The surface we are looking at is mostly helical, with hydrophobic side chains set among acidic ones and loops at its edges. It belongs to a self-protective colicin-like immunity protein from Bacteroidota, and the binder covering it is a nanobody. Nothing here is measured: structures and binding effects alike are computational predictions.

Here is the target: MSQQDDLQYDEDDAVKFIRNFLPGEVASKFSDDDINYVIDLIYEFYESKGYMDENNDSEVDIIEDELTEYVITNARKNGFTRFDADDVSMVVQGELEYCDSIGMFE

And the starting nanobody, numbered sequentially along its chain: EVQLVESGGGVVQPGGSLRLSCAASGFALGDHFMSWVRQAPGKGPEWVSWIGSRGGITFYADSVKGRFTISRDNSKNTLYLQMNSLRPEDTALYYCATDGFFGDGFSSSSQGTLVTVSS

Structure prediction before any mutation:
């Protein structure tokens, strides 16, 4: 009948959504690969907290500050250091809004 | 035809509370993430809070965390901001906005709603 969450989530749509979410001057600093890298770190955080398992649809209690700190810290460790922490935080927020807009947190 | 109309502002003493409303007409509020933005006299606009289009995620500026609560009722096409423990520095003109921060999306065609916190 209806399609799975995989059909709703589209990597290219997420990038476009995030670019629309961001202020124009922030969006212009990030390539598509940069945005995808931030998304990858978000999902690493989710996996480390068990959010990707059985509880993904029941309740999402994301601690924004903890997620943002994880992303910034791990990006720095991997040499992804050319962006301001505030700009990276906005990319994180954009991904979270994309997920909310497709019902992922319901 | 598309409008956002803010209401609920007023004069309140420090420590008091106010609840702002933003009523949308001409479009479905639930298709948009929504923000509250404020502008104090003589200053530039300051982002206050945003809420996801389905209400599953919220964010707040550090200056208002723990005191303000953003919410939405998509069935009433209305956005809210509950402001508690108000301080004189919260005095500002408050606007709602769609799909953007500092004016990147739709902005209200009204003048916003004025909040004055003073004794």
């Amino acid at each position: 009948m209806s399609q799975q969450d995989d059909l709703q989530y589209d990597e290219d749509d997420a990038v476009k959504f995030i670019r629309n979410f961001l202020p124009g001057e922030v969006a212009s600093k990030f390539s598509d690969d940069d945005i995808n890298y931030v998304i990858d770190l978000i999902y690493e955080f989710y996996e480390s907290k068990g959010y990707m398992d059985e509880n993904n649809d029941s309740e999402v209690d994301i601690i924004e500050d903890e997620l943002t700190e994880y992303v910034i810290t791990n990006a720095r460790k991997n040499g992804f250091t050319r962006f301001d922490a505030d700009d990276v935080s906005m990319v994180v927020q954009g991904e979270l809004e994309y997920c909310d807009s497709i019902g992922m947190f319901e | 035809e598309v409008q956002l109309v803010e209401s609920g502002g007023g004069v309140v003493q420090p420590g008091g509370s106010l609840r702002l409303s933003c009523a949308a007409s001409g479009f479905a509020l639930g298709d948009h993430f929504m923000s509250w933005v404020r502008q104090a006299p003589g200053k530039g606009p300051e982002w206050v809070s945003w809420i996801g289009s389905r209400g599953g995620i919220t964010f707040y500026a550090d200056s208002v965390k723990g005191r303000f609560t953003i919410s939405r009722d998509n069935s009433k096409n209305t956005l809210y901001l509950q402001m508690n423990s108000l301080r004189p520095e919260d005095t500002a003109l408050y606007y709602c906005a769609t799909d953007g921060f500092f004016g990147d999306g739709f902005s209200s065609s009204s003048q916003g709603t004025l909040v004055t916190v003073s004794s």

Each variant is made from, and compared with, the best design so far, which I call the parent sequence.

## Positions 57 and 101

We begin by changing the binder's isoleucine 57 to phenylalanine and phenylalanine 101 to proline. Ile57 rests on target Leu96, Asp100 and Phe105, and Phe101 on target Phe21.

For this variant, predicted affinity declines sharply. No reliable complex emerges, so we can only infer a cause: crowding at 57, perhaps, or a lost aromatic contact at 101.

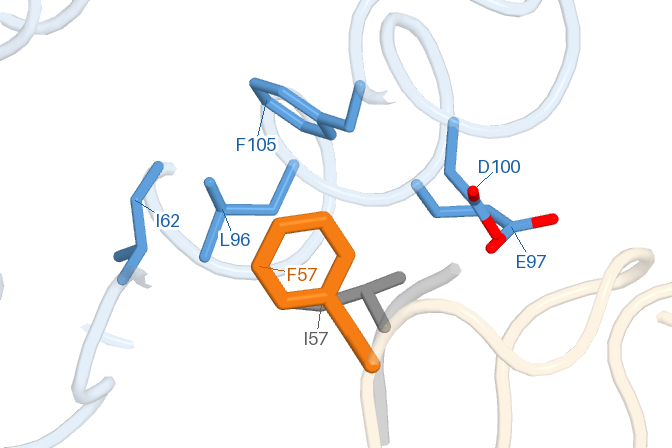
Isoleucine 57 to phenylalanine near target Leu96 and Phe105, with the old side chain gray, the new one orange and the target blue. Dashes in these pictures mark polar contacts in a single prediction; the text counts only contacts that most of the models share.

## Positions 33 and 103

Next come phenylalanine 33 to histidine and glycine 103 to serine. Phe33 lies against target Phe21 and Glu97, while the glycine has no steady partner.

Upon these changes, the complex is predicted to form far less readily, and its geometry is uncertain. The more polar histidine may be a poorer neighbor for target Phe21.

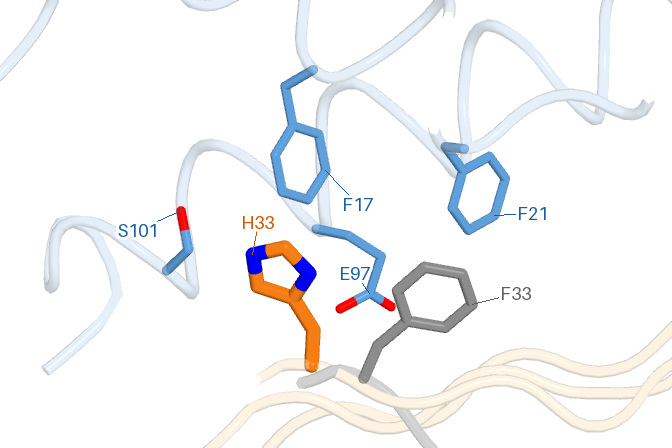
Phenylalanine 33 to histidine, beside target Phe21 and Glu97.

## Positions 52 and 101

Now take glycine 52 to threonine and phenylalanine 101 to serine. Gly52 grazes target Glu97 and Asp100, and Phe101 meets target Phe21.

The predicted outcome is a large loss of affinity, with no dependable placement. Removing the ring at 101 may again matter, though threonine could also crowd the binder's loop.

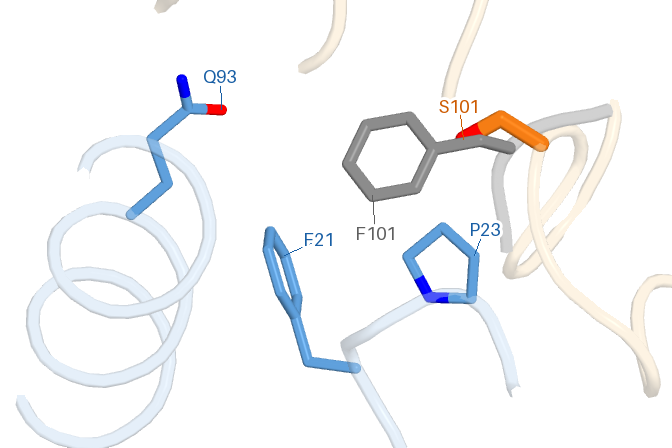
Phenylalanine 101 to serine, overlaid on the parent pose near target Phe21 and Pro23.

## Positions 33 and 57

Phenylalanine 33 to histidine returns, with isoleucine 57 to arginine. The old ring touches target Phe21 and Glu97; the isoleucine touches Leu96, Asp100 and Phe105.

For this pair, computed affinity falls steeply, and the new contacts cannot be assigned. Arginine might seem suited to an acidic target, but this particular patch is largely hydrophobic and may resist a charge.

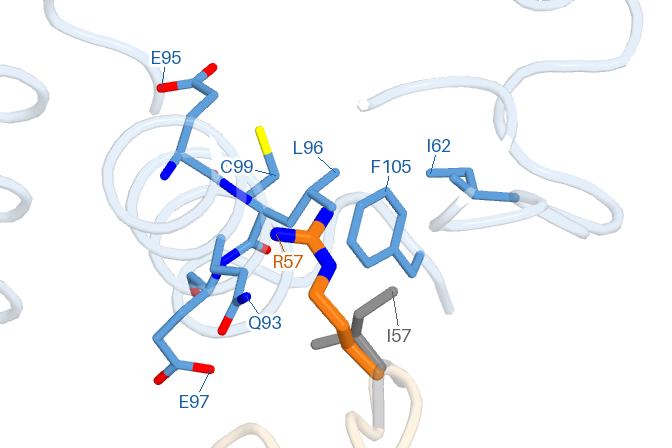
Isoleucine 57 to arginine, overlaid on the parent pose near target Leu96 and Phe105.

## Positions 54 and 57

Here we change arginine 54 to phenylalanine and isoleucine 57 to lysine. Ile57 covers that same patch. Arg54 runs along target Asp100 through Gly103, hydrogen bonds to the Ser101 backbone and forms a salt bridge with Glu106.

With both changes, the modelled complex forms much less readily and has no clear arrangement. Phenylalanine cannot keep the salt bridge, and lysine brings charge to hydrophobic neighbors; either could be responsible.

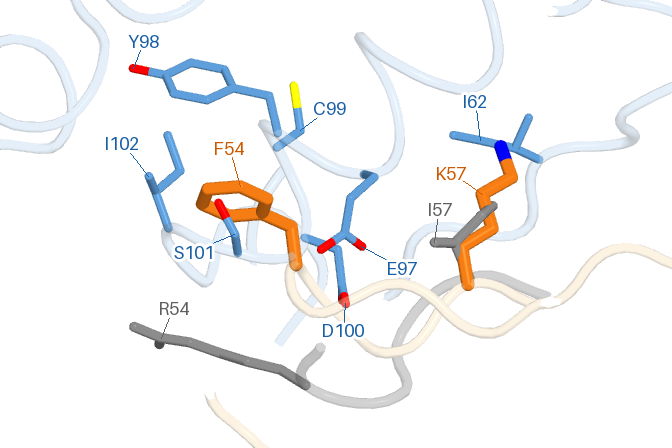
Arginine 54 to phenylalanine and isoleucine 57 to lysine, overlaid on the parent pose near target Asp100 and Ser101.

## Positions 33 and 58

Consider phenylalanine 33 to tyrosine with threonine 58 to serine. Phe33 sits on target Phe21 and Glu97, while Thr58 only brushes target Glu64.

The prediction is a gain of affinity, and this becomes the parent sequence. Tyr33 keeps the same partners, and the Ser58 backbone hydrogen bonds to target Glu64. The smaller serine may let its strand settle closer, but we cannot divide the credit.

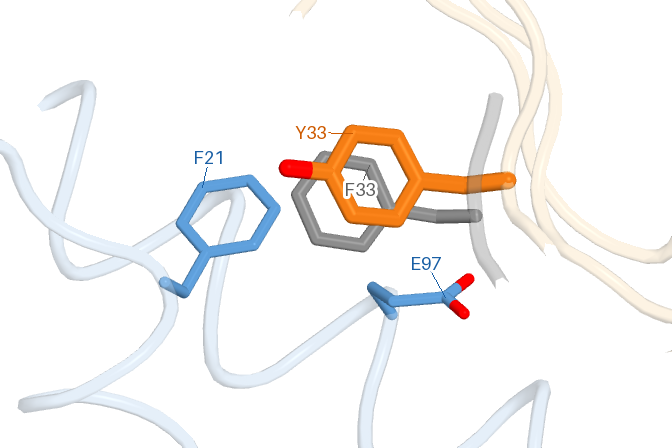
Phenylalanine 33 to tyrosine, beside target Phe21 and Glu97.

## Positions 33 and 54

The next changes are tyrosine 33 to threonine and arginine 54 to leucine. Tyr33 contacts target Phe21 and Glu97, and Arg54 pairs with target Glu106.

For this variant, expected affinity drops greatly, leaving no trustworthy structure. Threonine probably lacks the ring's reach, and leucine offers none of arginine's polar side-chain bonds.

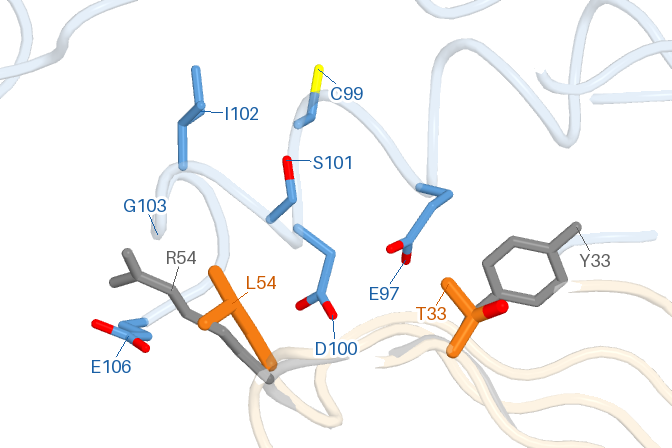
Tyrosine 33 to threonine and arginine 54 to leucine, overlaid on the parent pose near target Glu97 and Glu106.

## Positions 56 and 57

Now we have glycine 56 to serine and isoleucine 57 to valine. The Gly56 backbone bonds to target Asp100. In this parent sequence, Ile57 touches target Ile62, Glu64, Leu96, Asp100 and Phe105.

Upon these changes, the complex is predicted to form more readily, and both carry forward. Ser56 keeps the backbone bond, adds a side-chain hydrogen bond to target Asp100 and leans on Phe105. Val57 retains every partner except Ile62.

Elsewhere, binder Ser53 gains packing against target Ser101, binder Arg54 shifts its packing from Ser101 to Glu106, and binder Phe102 leaves target Met90. Plausibly, serine adds an anchor while valine preserves the hydrophobic fit, though neither is tested alone.

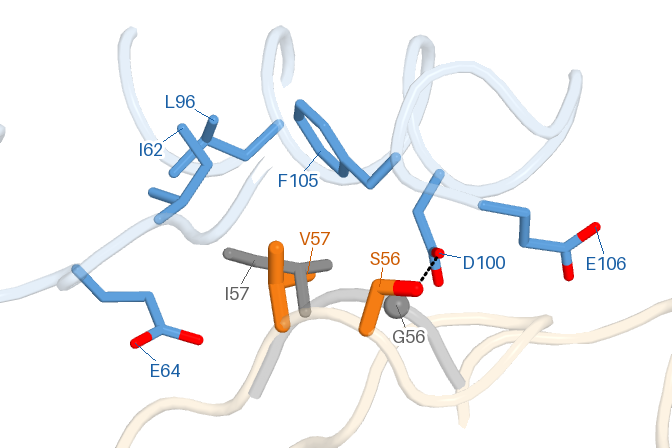
Glycine 56 to serine and isoleucine 57 to valine, beside target Leu96, Asp100 and Phe105.

## Positions 57 and 58

What about valine 57 to glutamate and serine 58 to aspartate? Val57 lies among target Glu64, Leu96, Asp100 and Phe105, and the Ser58 backbone bonds to Glu64.

The computed result is a large loss of affinity, without a convincing complex. Repulsion from the target's nearby acids is a likely cause.

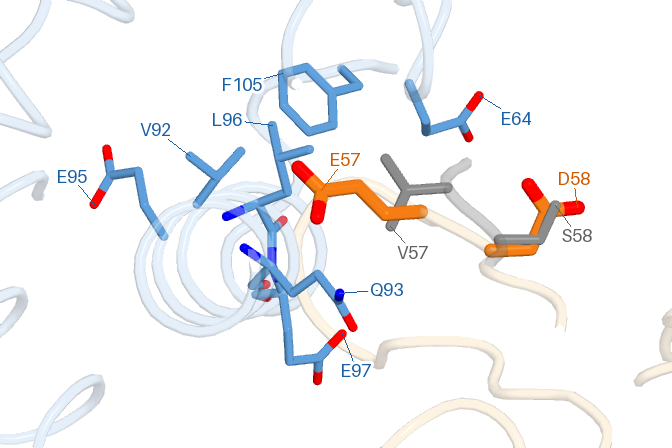
Valine 57 to glutamate and serine 58 to aspartate, overlaid on the parent pose near target Glu64 and Leu96.

## Positions 29, 103 and 104

This variant combines leucine 29 to phenylalanine, glycine 103 to asparagine and aspartate 104 to glycine. Binder Gly103 skims target Phe21; the others make no lasting target contact.

For this combination, predicted affinity declines sharply, and the binder's position is unresolved. The old contacts do not explain it, though a bulkier residue at 29 might disturb the binder's own packing.

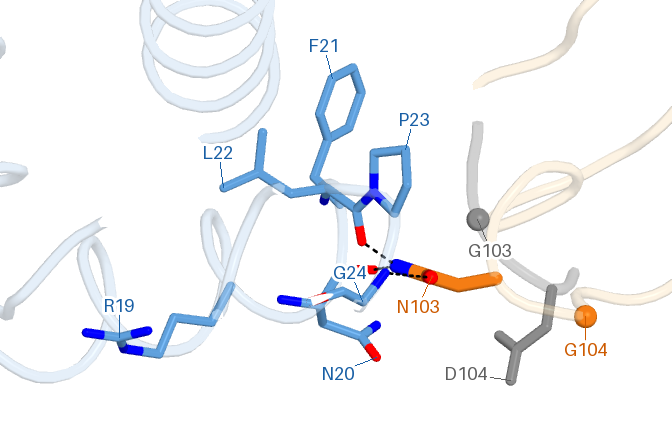
Glycine 103 to asparagine and aspartate 104 to glycine, near target Asn20, Phe21 and Pro23.

## Positions 52 and 55

Next are glycine 52 to proline and glycine 55 to alanine. Gly52 lightly touches target Glu97 and Asp100, and the Gly55 backbone bonds to Asp100.

Upon these changes, the modelled complex forms far less readily, with no settled geometry. This loop may need backbone angles, or a closeness to the target, that glycine best allows.

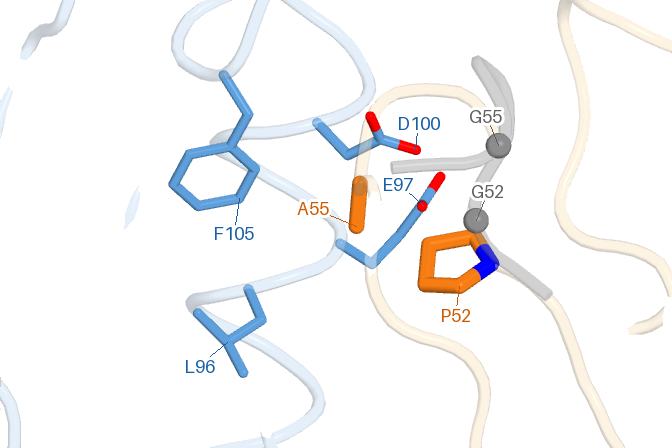
Glycine 52 to proline and glycine 55 to alanine, overlaid on the parent pose near target Glu97 and Asp100.

## Positions 33 and 55

We turn to tyrosine 33 to aspartate and glycine 55 to lysine. Tyr33 rests against target Phe21 and Glu97, and the Gly55 backbone bonds to target Asp100.

The predicted outcome is a heavy loss of affinity, with no reliable contacts. Aspartate may be repelled by target Glu97, and lysine may strain a turn that favors glycine.

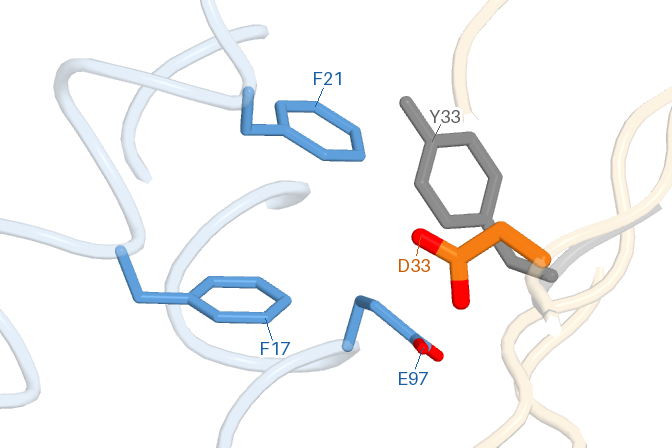
Tyrosine 33 to aspartate, overlaid on the parent pose near target Phe21 and Glu97.

## Positions 103, 104 and 105

Glycine 103 to asparagine and aspartate 104 to glycine return, now with glycine 105 to asparagine. Of these binder residues, only Gly103 reaches the target, grazing Phe21.

For this variant, predicted affinity improves, and all three changes enter the parent sequence. Asn103 hydrogen bonds to the backbone of target Asn20, while the other two find no steady partner. That bond may help, yet the same changes at 103 and 104 fare badly alongside phenylalanine 29. Keeping Leu29, adding Asn105, or both could make the difference.

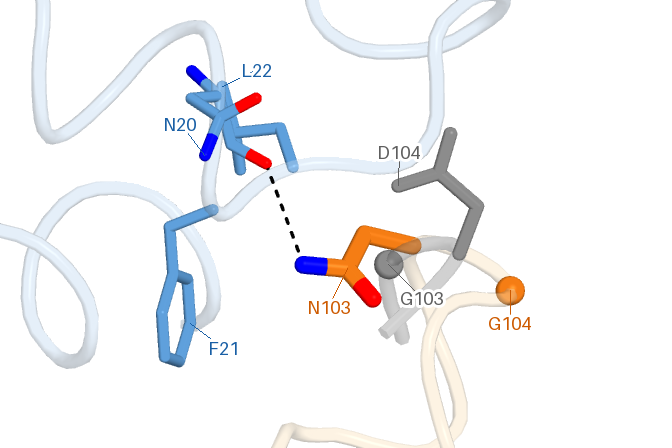
Glycine 103 to asparagine and aspartate 104 to glycine, near target Asn20 and Phe21.

## Positions 55 and 56

Now take glycine 55 to proline and serine 56 to proline. Both old backbones bond to target Asp100, as does the serine side chain, which also touches Phe105.

With two prolines, the complex is expected to form much less readily, and its structure is uncertain. Proline has no backbone hydrogen to donate, so those bonds are probably lost.

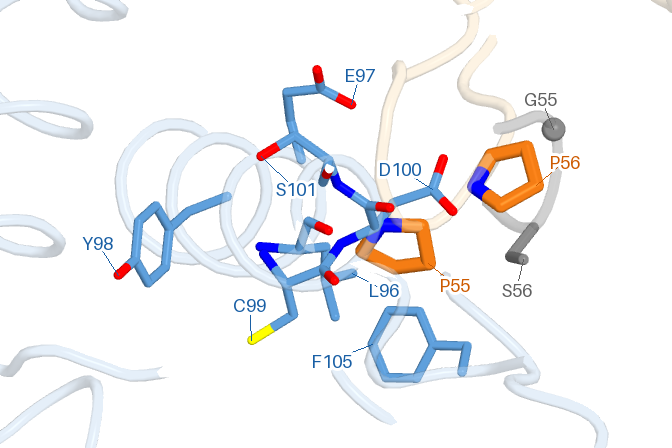
Glycine 55 and serine 56 to proline, overlaid on the parent pose near target Asp100 and Phe105.

## Positions 52 and 103

Here we have glycine 52 to lysine and asparagine 103 to threonine. Gly52 brushes target Glu97 and Asp100, and Asn103 bonds to target Asn20.

The computed outcome is a large loss of affinity, without a credible placement. Despite the nearby acids, there may be no room for lysine, and threonine may not reach Asn20.

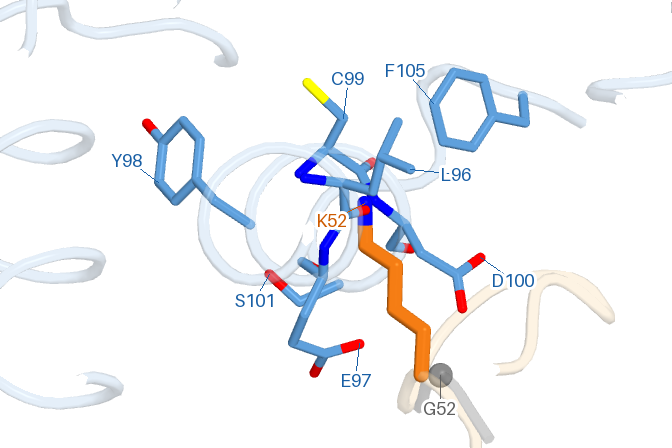
Glycine 52 to lysine, overlaid on the parent pose near target Glu97 and Asp100.

## Positions 54 and 57 revisited

Consider arginine 54 to valine with valine 57 to methionine. Arg54 bonds to target Ser101 and Glu106, while Val57 sits by target Leu96 and Phe105.

For this pair, modelled affinity falls steeply, leaving the contacts unknown. Losing the salt bridge is a plausible cause, though the longer methionine may also fit poorly.

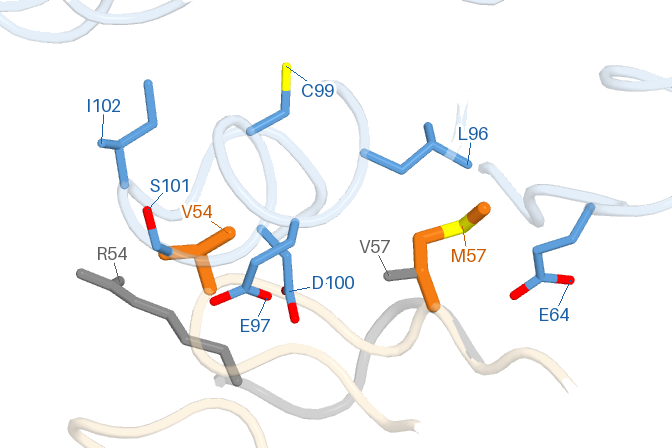
Arginine 54 to valine and valine 57 to methionine, overlaid on the parent pose near target Leu96, Asp100 and Ser101.

## Positions 50, 52 and 59

This variant changes tryptophan 50 to tyrosine, glycine 52 to threonine and phenylalanine 59 to histidine. Trp50 covers target Phe21, Gln93 and Glu97, hydrogen bonding to Gln93. Gly52 skims target Glu97 and Asp100, and Phe59 meets target Glu64, Gln93 and Leu96.

Upon these changes, the complex is predicted to form far less readily, with no dependable arrangement. Smaller, more polar rings may cover this surface less well, and threonine may crowd the loop.

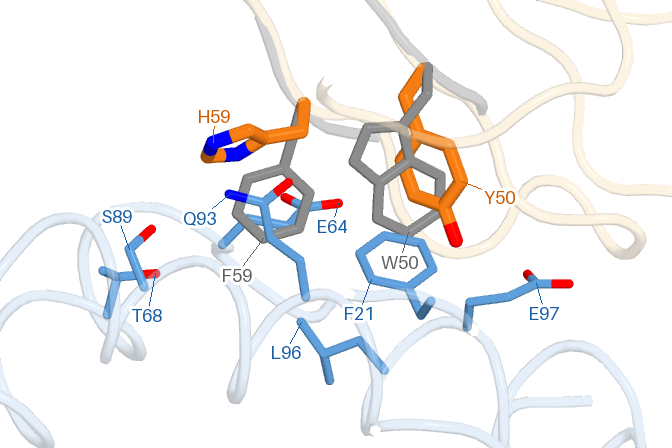
Tryptophan 50 to tyrosine and phenylalanine 59 to histidine, overlaid on the parent pose near target Phe21, Gln93 and Leu96.

## What this target wants

The best design carries Tyr33, Ser56, Val57, Ser58, Asn103, Gly104 and Asn105. It is predicted to bind far better than the start, with moderate confidence in its interface.

Its sequence is: EVQLVESGGGVVQPGGSLRLSCAASGFALGDHYMSWVRQAPGKGPEWVSWIGSRGSVSFYADSVKGRFTISRDNSKNTLYLQMNSLRPEDTALYYCATDGFFNGNFSSSSQGTLVTVSS

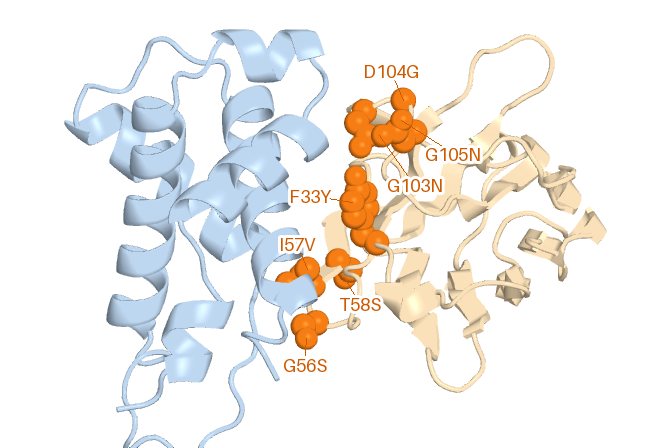
The final complex, with the target pale blue, the binder pale orange and the changed side chains as orange spheres.

Because changes always come in groups, these lessons are inferences. The predictions favor large aromatic rings at binder positions 33, 50 and 59, over target Phe21, Gln93, Leu96 and Glu97. They favor a binder loop from 53 to 56 that offers backbone hydrogen bonds to target Asp100, with arginine at 54 reaching target Glu106 and serine at 56 adding another bond. They prefer a branched hydrophobic residue at 57 against target Leu96 and Phe105, with serine at 58 and asparagine at 103 meeting target Glu64 and Asn20.

They disfavor variants that replace the binder's glycines at 52 and 55, put proline in that loop, remove Arg54 or Phe101, place a smaller polar residue at 33, or bring charge or extra bulk to 57.